Q: The target is the cystatin-like cysteine protease inhibitor EPIC2B: MSFLRPTLALLAVTALVTTSAQLNGYSKKEVTPEDTELLQKAQSNVSAYNSDVTSRICYLKVDSLETQVVSGENYKFHVSGCSVNSDKELGGCANQNCESSKYDIVIYSQSWTNTLKVTSITPAN

The starting antibody Fv is: VH: QVQLVQSGAEVKKPGSSVKVSCKASGYSIINYDPHWVRQAPGQGLEWIGVIIAVIDEPAYNQKFKGRATITADKSTSTAYMELSSLRSEDTAVYYCARSPSEREKAAHGLDVWGQGTLVTVSS VL: QIQLTQSPSSLSASVGDRVTITCSASSSVSYMYWYQQKPGKAPKAWIYKTSNLISGVPSRFSGSGSGTDYTLTISSLQPEDFATYYCQQYSDSTWTFGGGTKVEIK

This is the structural model for those sequences.
């Protein structure tokens, strides 16, 4: 039916709106050395963690990065990393052969207040 | 459009507390940090502090640490400033204002101001 | 904490005059911000990052400076420009305002 082609176009528009709505808060960003320095500074320092963030991981690699403009900036790092038992093991993994999983690390940064906080660490797919 | 609307004037006795509200319309306070600034009669502007509402983290002018408490309610897009142990010197107009996001050209200015709230402290 | 000293504290000038207000910082700052306040009203953002006019600010206003010394200039004073003007800077930990300059029209 000729309406199926316009309906598919409407579904594509709906899918783009859904994708755009889910990405309106976050945008993909190419990872720079400055971004990995921010990740290391925050994620390796338990003092930067919000009190409700209890996951402890080390990261093997940064798979991708998304950022969201708020009053400062939210950085969502998609990482491959491993669970650790000690705050000394935070940051880049010393054991490169650990059994890895996917994690999302969210870091809030506002440079003018010197604010850097790890606000969540969650398992991902 | 974009505006900040503050609660009404208050008359307080020395030693009491006051809590002033500031409701943001046309934007969310997670995108623009609320600041508090006061002005005593015939005097200049004095910065009290700010709240990073997105992470619920206040920062204060050292002069007001221990007496000022700045909070935010993200669901109503409303900031609050509470000042305790009031003295006659605290008689002032209290303004809320917002700073643009760090990524904006006008960052570190106060681009939108509330109408002000007169707090009078007298015995 | 950086102190901002404005000069003069007040002035009277005629319509059409060129008016210059100075703001001196106790140590070097990167940018200066300016606000206009009319009696009984909240301050309004006027100039951001030293020299940039807020949208709607008349082009007779300008800002300049660097380091410790900053100026706001009105090239041809108008009756609606009578107000108090404040400079402001931010630092890593605090925001500070100058003491203000009151501009009165003769």
């Amino acid at each position: 039916m000729s309406f199926l082609r316009p309906t598919l176009a409407l579904l594509a528009v709906t899918a783009l709106v859904t994708t755009s709505a889910q990405l309106n808060g976050y945008s993909k960003k190419e990872v720079t050395p400055e971004d990995t320095e921010l990740l290391q500074k925050a994620q390796s320092n338990v003092s930067a963690y919000n009190s409700d963030v209890t996951s402890r991981i080390c990261y093997l690699k940064v798979d991708s990065l998304e950022t969201q403009v708020v009053s400062g900036e939210n950085y969502k790092f998609h990482v491959s990393g491993c669970s650790v038992n000690s705050d000394k093991e935070l940051g880049g993994c010393a054991n490169q052969n650990c059994e890895s999983s996917k994690y999302d690390i969210v870091i809030y940064s506002q440079s003018w207040t010197n604010t850097l906080k790890v606000t969540s660490i969650t398992p991902a797919n | 459009q974009v505006q900040l609307v503050q609660s009404g004037a208050e008359v307080k006795k020395p030693g009491s507390s006051v809590k002033v509200s500031c409701k943001a319309s046309g934007y969310s306070i997670i995108n623009y940090d609320p600041h508090w600034v006061r002005q005593a009669p015939g005097q200049g502007l004095e910065w009290i502090g700010v709240i990073i509402a997105v992470i619920d983290e206040p920062a204060y002018n050292q002069k007001f640490k221990g007496r000022a408490t700045i909070t935010a309610d993200k669901s109503t897009s409303t900031a609050y400033m509470e000042l305790s142990s009031l003295r006659s010197e605290d008689t002032a107009v209290y303004y809320c204002a917002r700073s643009p996001s760090e990524r904006e050209k006008a960052a570190h200015g106060l681009d939108v101001w509330g109408q002000g709230t007169l707090v009078t402290v007298s015995s | 904490q950086i102190q901002l000293t404005q000069s003069p504290s007040s002035l009277s000038a005629s319509v059409g005059d060129r008016v210059t207000i100075t703001c001196s910082a106790s140590s070097s700052v990167s940018y200066m911000y300016w606000y206009q306040q009319k009696p009984g009203k909240a301050p309004k953002a006027w100039i951001y990052k030293t020299s940039n006019l807020i949208s709607g600010v008349p082009s007779r206003f300008s800002g300049s400076g660097s380091g410790t010394d900053y100026t706001l200039t009105i090239s041809s004073l108008q009756p609606e420009d009578f107000a108090t003007y404040y400079c402001q800077q931010y630092s890593d930990s605090t925001w500070t305002f100058g003491g203000g300059t009151k501009v009165e029209i003769k």

A: All structures and binding outcomes here are computational estimates, and none has been measured.

Q: Numbering each chain sequentially, with H: for heavy, L: for light and no prefix for the target, trial 1 makes H:N31I and H:D33S. H:N31 grazes V69, V70 and S71, while H:D33 hydrogen-bonds to S71 and Q110. What happens?

A: The modelled interaction gets weaker, and no reliable pose emerges. Serine may be too short to keep the aspartate's hydrogen bonds, though neither substitution is isolated.

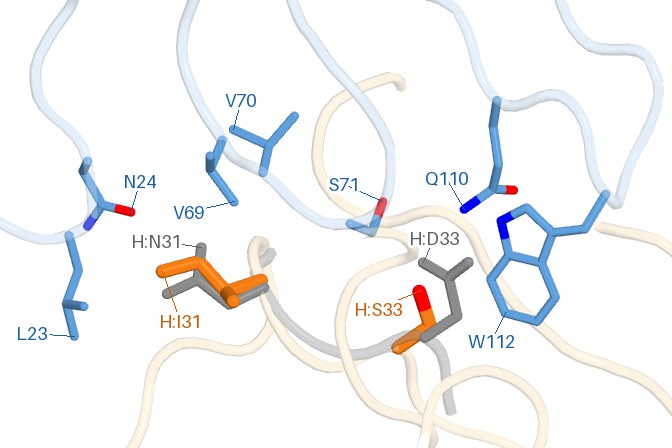
H:N31I and H:D33S near V69, S71 and Q110, with old side chains gray, new ones orange and target residues blue. Only one of the repeated predictions is pictured each time, with dashes for its possible hydrogen bonds; the text follows the consensus of the predictions, so the two can differ.

Q: Trial 2 combines H:Y32K, H:I55Q, H:E102D and L:S91D. H:Y32 brushes S71, H:I55 rests on Y108, H:E102 contacts Q110 and hydrogen-bonds with S71 and S111, and L:S91 has no stable contact. How does it fare?

A: It is expected to be a much weaker binder than the start. Without a dependable pose, the cause stays open.

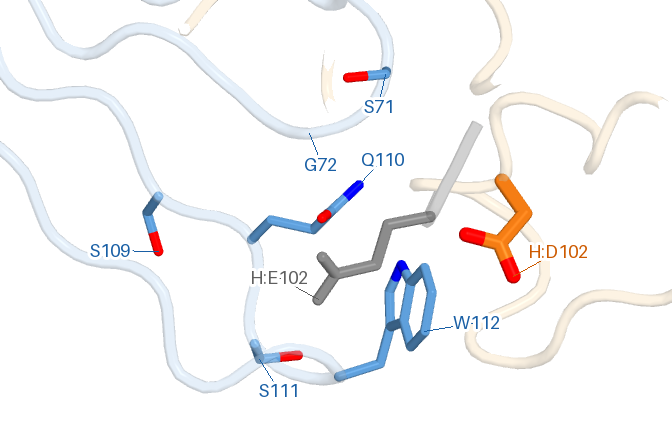
H:E102D, overlaid on the earlier pose, beside S71, Q110 and S111.

Q: Trial 3 pairs H:E102T with H:I52Y, whose isoleucine lies against Y108, T113 and T115. And the result?

A: The modelled interaction gets far weaker, so the start remains the running best. The pose is uncertain; tyrosine might crowd the isoleucine's site, but H:E102T could also contribute.

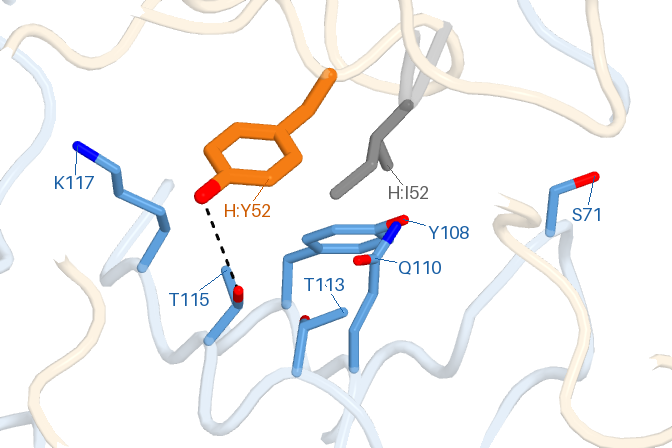
H:I52Y among Y108, T113 and T115.

Q: Trial 4 makes H:N31M, at the light contact with V69 through S71, and H:H108L, where histidine leans on W112. What follows?

A: A stronger binder is expected, and this becomes the running best. H:M31 packs against V69, while H:L108 has no steady partner. Methionine's flexible, nonpolar chain plausibly suits valine better than an amide does, although either substitution could be responsible.

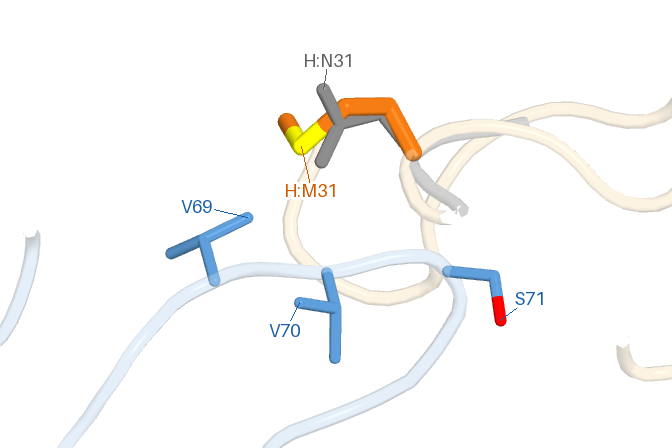
H:N31M beside V69, V70 and S71.

Q: What about trial 5, with H:V54I, H:E57D, H:S99D and H:E102D? H:V54 touches V70 and Y108, H:E57 forms a salt bridge with K117, H:S99 skims W112, and H:E102 bonds to S71 and S111.

A: The modelled interaction is about unchanged, so none is kept. Positions H:54, H:57 and H:99 retain their contacts, but H:D102 only grazes W112. The pose shifts: H:S101 and H:A106 meet W112, L:W95 leaves it, and H:R103 leaves V69. Gains may offset losses.

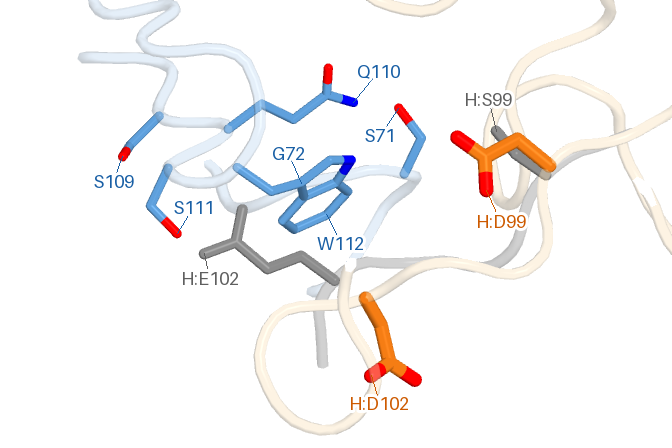
H:E102D and H:S99D near S71, S111 and W112.

Q: Trial 6 brings H:Y32D, H:D33M, H:E57R and H:R103Q. The first three positions respectively brush S71, bond to S71 and Q110, and pair with K117; H:R103 touches V69 and pairs with E73. What is predicted?

A: A much weaker binder, with no trustworthy pose. Methionine cannot reproduce the aspartate's hydrogen bonds, and arginine may repel K117, but the effects cannot be separated.

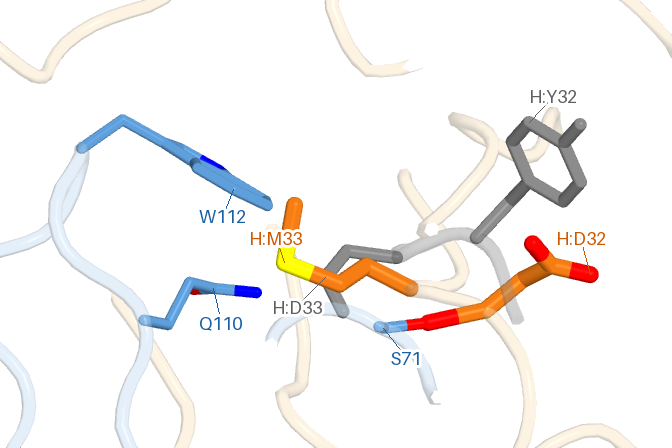
H:D33M and H:Y32D near S71, Q110 and W112.

Q: Trial 7 makes H:A107P and H:G109I, at positions without stable target contacts. Does anything change?

A: The modelled interaction gets stronger, and both join the running best. H:P107, H:S101 and H:E102 now pack against W112, and H:R103 bonds to the V70 backbone. H:I52 loses T115, and H:E102 loses its Q110 packing and S71 backbone bond. H:I109 finds no steady partner. Both substitutions restrict backbone freedom, perhaps shaping the loop around the tryptophan.

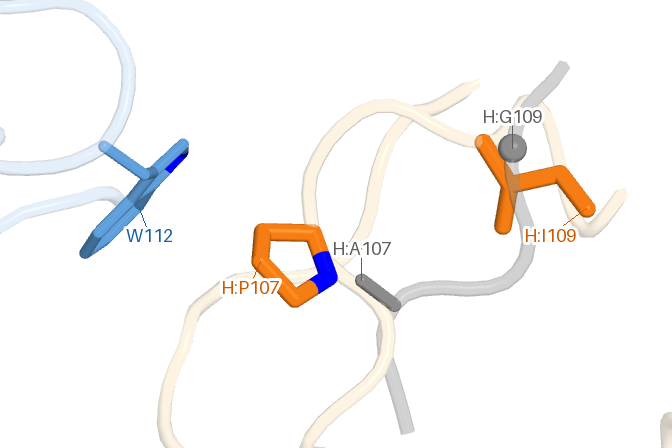
H:A107P and H:G109I with W112.

Q: Trial 8 applies H:E57M to the partner of K117, plus H:E104Q, H:K105G and H:A106P, where nothing consistently touches the target. How does it compare?

A: It is expected to be a stronger binder, and all four carry forward. H:M57 packs along K117, whose hydrocarbon stem can suit methionine. H:Q104 grazes V69, and H:R103 trades bonds to the V70 and G72 backbones for a salt bridge with E73. H:G105 and H:P106 make no lasting contact, so any contribution probably comes through loop shape or charge.

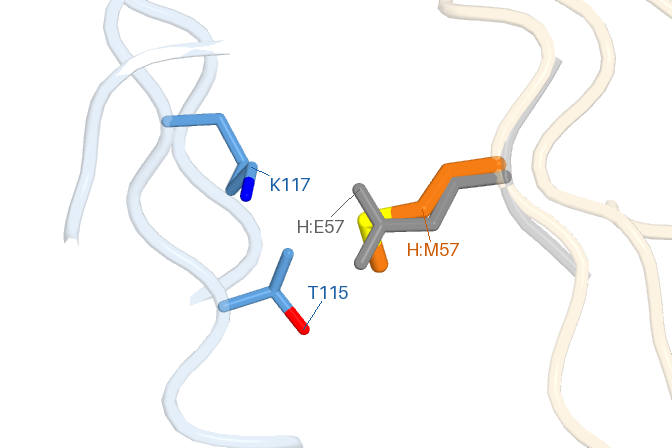
H:E57M beside T115 and K117.

Q: Trial 9 swaps charges with H:E102R and H:R103E. The glutamate lies on W112, and the arginine contacts V69 and E73. What does that do?

A: The modelled interaction holds roughly level, and the swap is not kept. Packing on W112 and V69 survives, and H:M57 gains T115. The E73 salt bridge disappears, suggesting it is dispensable here.

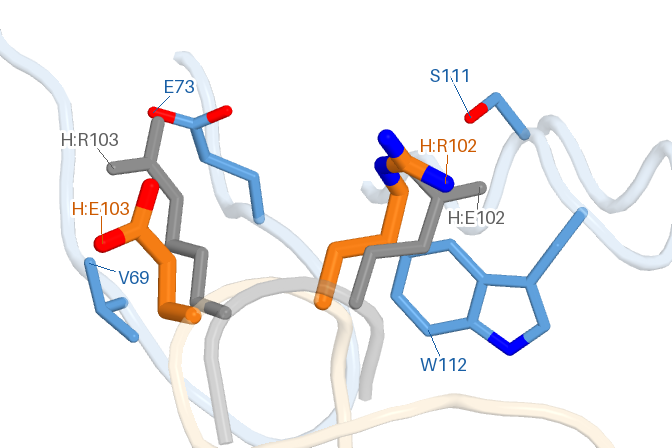
H:E102R and H:R103E near V69, E73 and W112.

Q: In trial 10, H:P100S replaces a proline grazing W112, and L:Y90F a tyrosine against T113. What comes of it?

A: A comparable binder is expected, so the running best stands. H:S100 loses touch, and L:F90 meets W112 as H:E102 and H:P107 leave it. H:I52 gains Q110, H:M57 gains T115 and H:Q104 settles on V69, so packing seems merely redistributed.

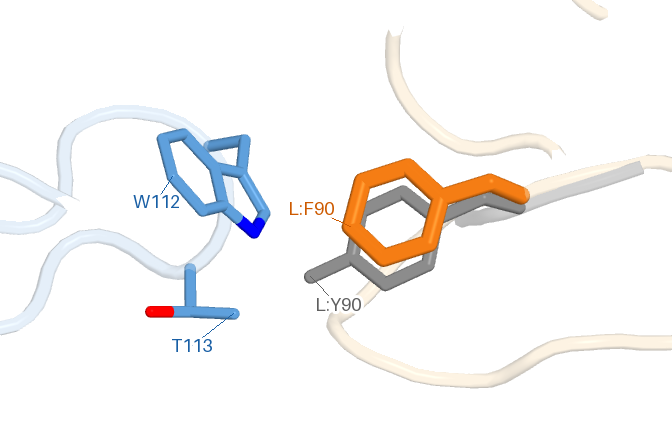
L:Y90F near W112 and T113, with the old binder overlaid on the new pose.

Q: Trial 11 makes H:M31E and H:I52H. The methionine covers V69 and V70, and the isoleucine meets Y108. Where does that lead?

A: The modelled interaction gets weaker. H:E31 lies against L23 instead, and H:H52 only skims Y108, Q110, T113 and T115. Both put polar groups at nonpolar contacts, a likely reason for the decline.

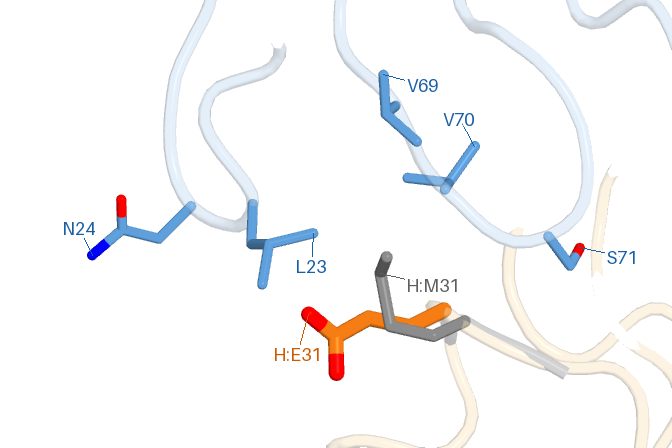
H:M31E among L23, V69 and V70.

Q: And trial 12, with H:I30H, H:I55L, H:R103S and H:Q104Y? H:I30 touches V70 and shares a backbone hydrogen bond with S71. H:I55 spans Y108, K117 and T119, H:R103 contacts V69 and E73, and H:Q104 grazes V69.

A: This is expected to be a weaker binder. H:H30 keeps the backbone bond but moves to L23, H:L55 retains only Y108, and H:S103 hardly reaches V69. H:Y104 bonds to N24 and covers V69, which H:M31 loses. The accumulated packing losses may outweigh tyrosine's gains.

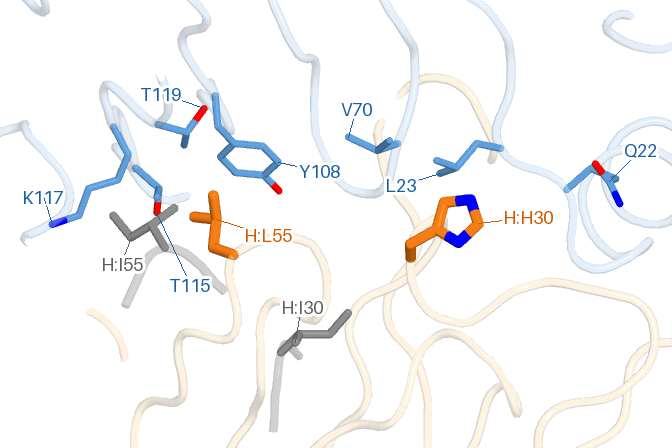
H:I55L and H:I30H near L23, V70, Y108 and K117.

Q: Trial 13 revisits three of those sites with H:I30H, H:I55R and H:R103L, adding H:P100W at the faint W112 contact. What is the outcome?

A: The modelled interaction gets much weaker, with no reliable placement. Arginine near K117 or a bulky tryptophan in the loop might be responsible, but that is conjecture.

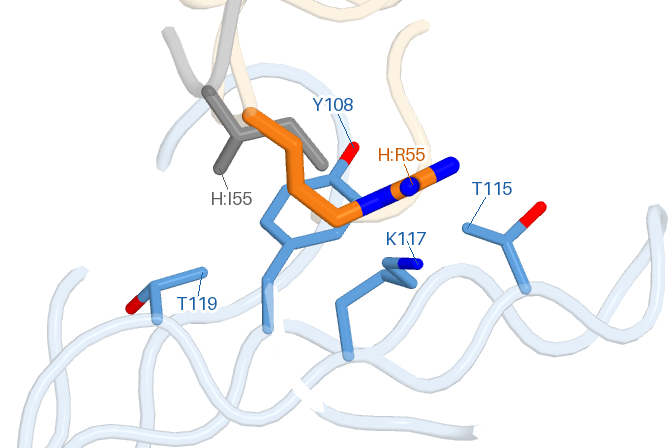
H:I55R, overlaid on the earlier pose, beside Y108, K117 and T119.

Q: Trial 14 makes H:I30Y, at the V70 and S71 contact, and H:Y32N, where tyrosine brushes S71. What is expected?

A: A similar binder, so neither is adopted. H:Y30 rests on L23 and H:N32 still brushes S71. The backbone bond persists, apparently indifferent to the side chain.

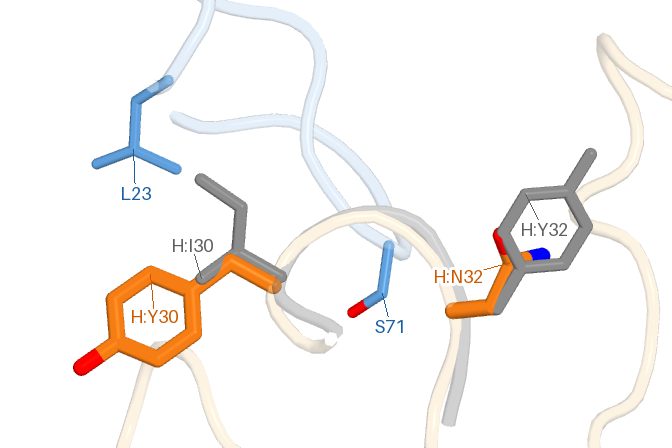
H:I30Y and H:Y32N near L23 and S71, with the old binder overlaid on the new pose.

Q: Trial 15 combines H:I30V, H:E102F, H:L108E and L:Y90K. H:I30 meets V70, H:E102 and by now H:L108 lie against W112, and L:Y90 touches T113. How does it do?

A: It is expected to be a far weaker binder. H:V30 keeps only the S71 bond, H:F102 stays on W112, and H:M57 gains T115. H:E108 merely grazes W112, as L:K90 does W112 and T113. Charges at those two positions may be costly because they shed water without gaining partners.

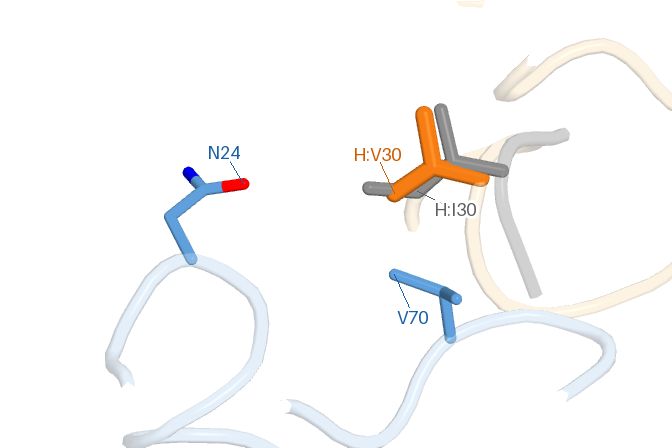
H:I30V near N24 and V70.

Q: Trial 16 makes H:I55D, where isoleucine spans Y108, K117 and T119, and H:S101G, where serine meets S71 and W112. What happens?

A: The modelled interaction stays about the same, and the running best stands. H:D55 keeps only T119, and H:G101 makes faint contacts. H:M57 spreads onto Y108 and T119, and H:Q104 bonds to the V70 backbone, possibly compensating.

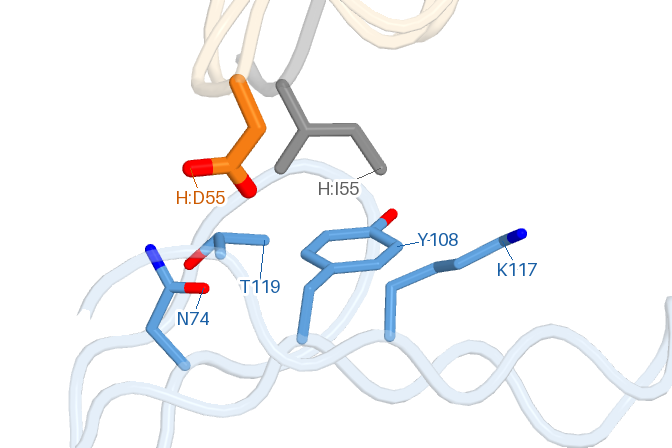
H:I55D among Y108, K117 and T119.

Q: Which design is best overall?

A: The one from trial 8, expected to be a far stronger binder than the start, with a confidently predicted interface. It carries H:N31M, H:E57M, H:E104Q, H:K105G, H:A106P, H:A107P, H:H108L and H:G109I: VH: QVQLVQSGAEVKKPGSSVKVSCKASGYSIIMYDPHWVRQAPGQGLEWIGVIIAVIDMPAYNQKFKGRATITADKSTSTAYMELSSLRSEDTAVYYCARSPSERQGPPLILDVWGQGTLVTVSS VL: QIQLTQSPSSLSASVGDRVTITCSASSSVSYMYWYQQKPGKAPKAWIYKTSNLISGVPSRFSGSGSGTDYTLTISSLQPEDFATYYCQQYSDSTWTFGGGTKVEIK

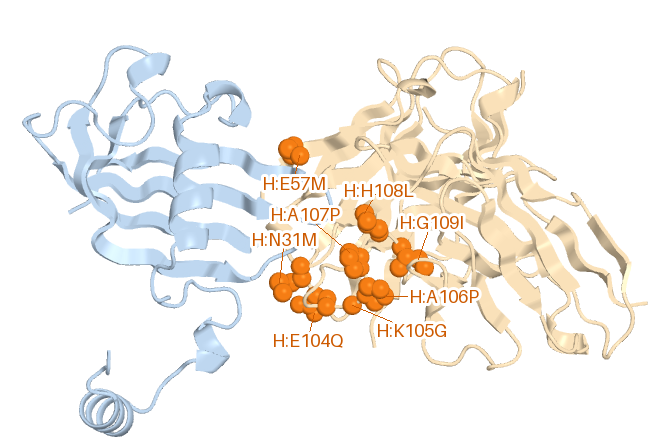
The final complex, with the target pale blue, the binder pale orange and substituted side chains as orange spheres.

Q: What does this target want from a binder?

A: The predictions favor largely nonpolar packing on three patches: H:I30, H:M31 and H:V54 around V69 and V70; H:I52, H:V54, H:I55 and H:M57 across Y108 and K117; and H:S101, H:E102, H:P107 and H:L108 around W112, with an aromatic L:90 nearby. They also favor keeping the hydrogen bonds from H:D33 to S71 and Q110, alongside the H:30 backbone bond to S71.

The salt bridges look replaceable, and H:30, H:55, H:102 and H:103 tolerate some variation. Since substitutions come in groups, the cautions are inferences: avoid replacing H:D33, putting aromatic rings at H:52, adding arginine beside K117, or placing charges at H:31, H:108 or L:90.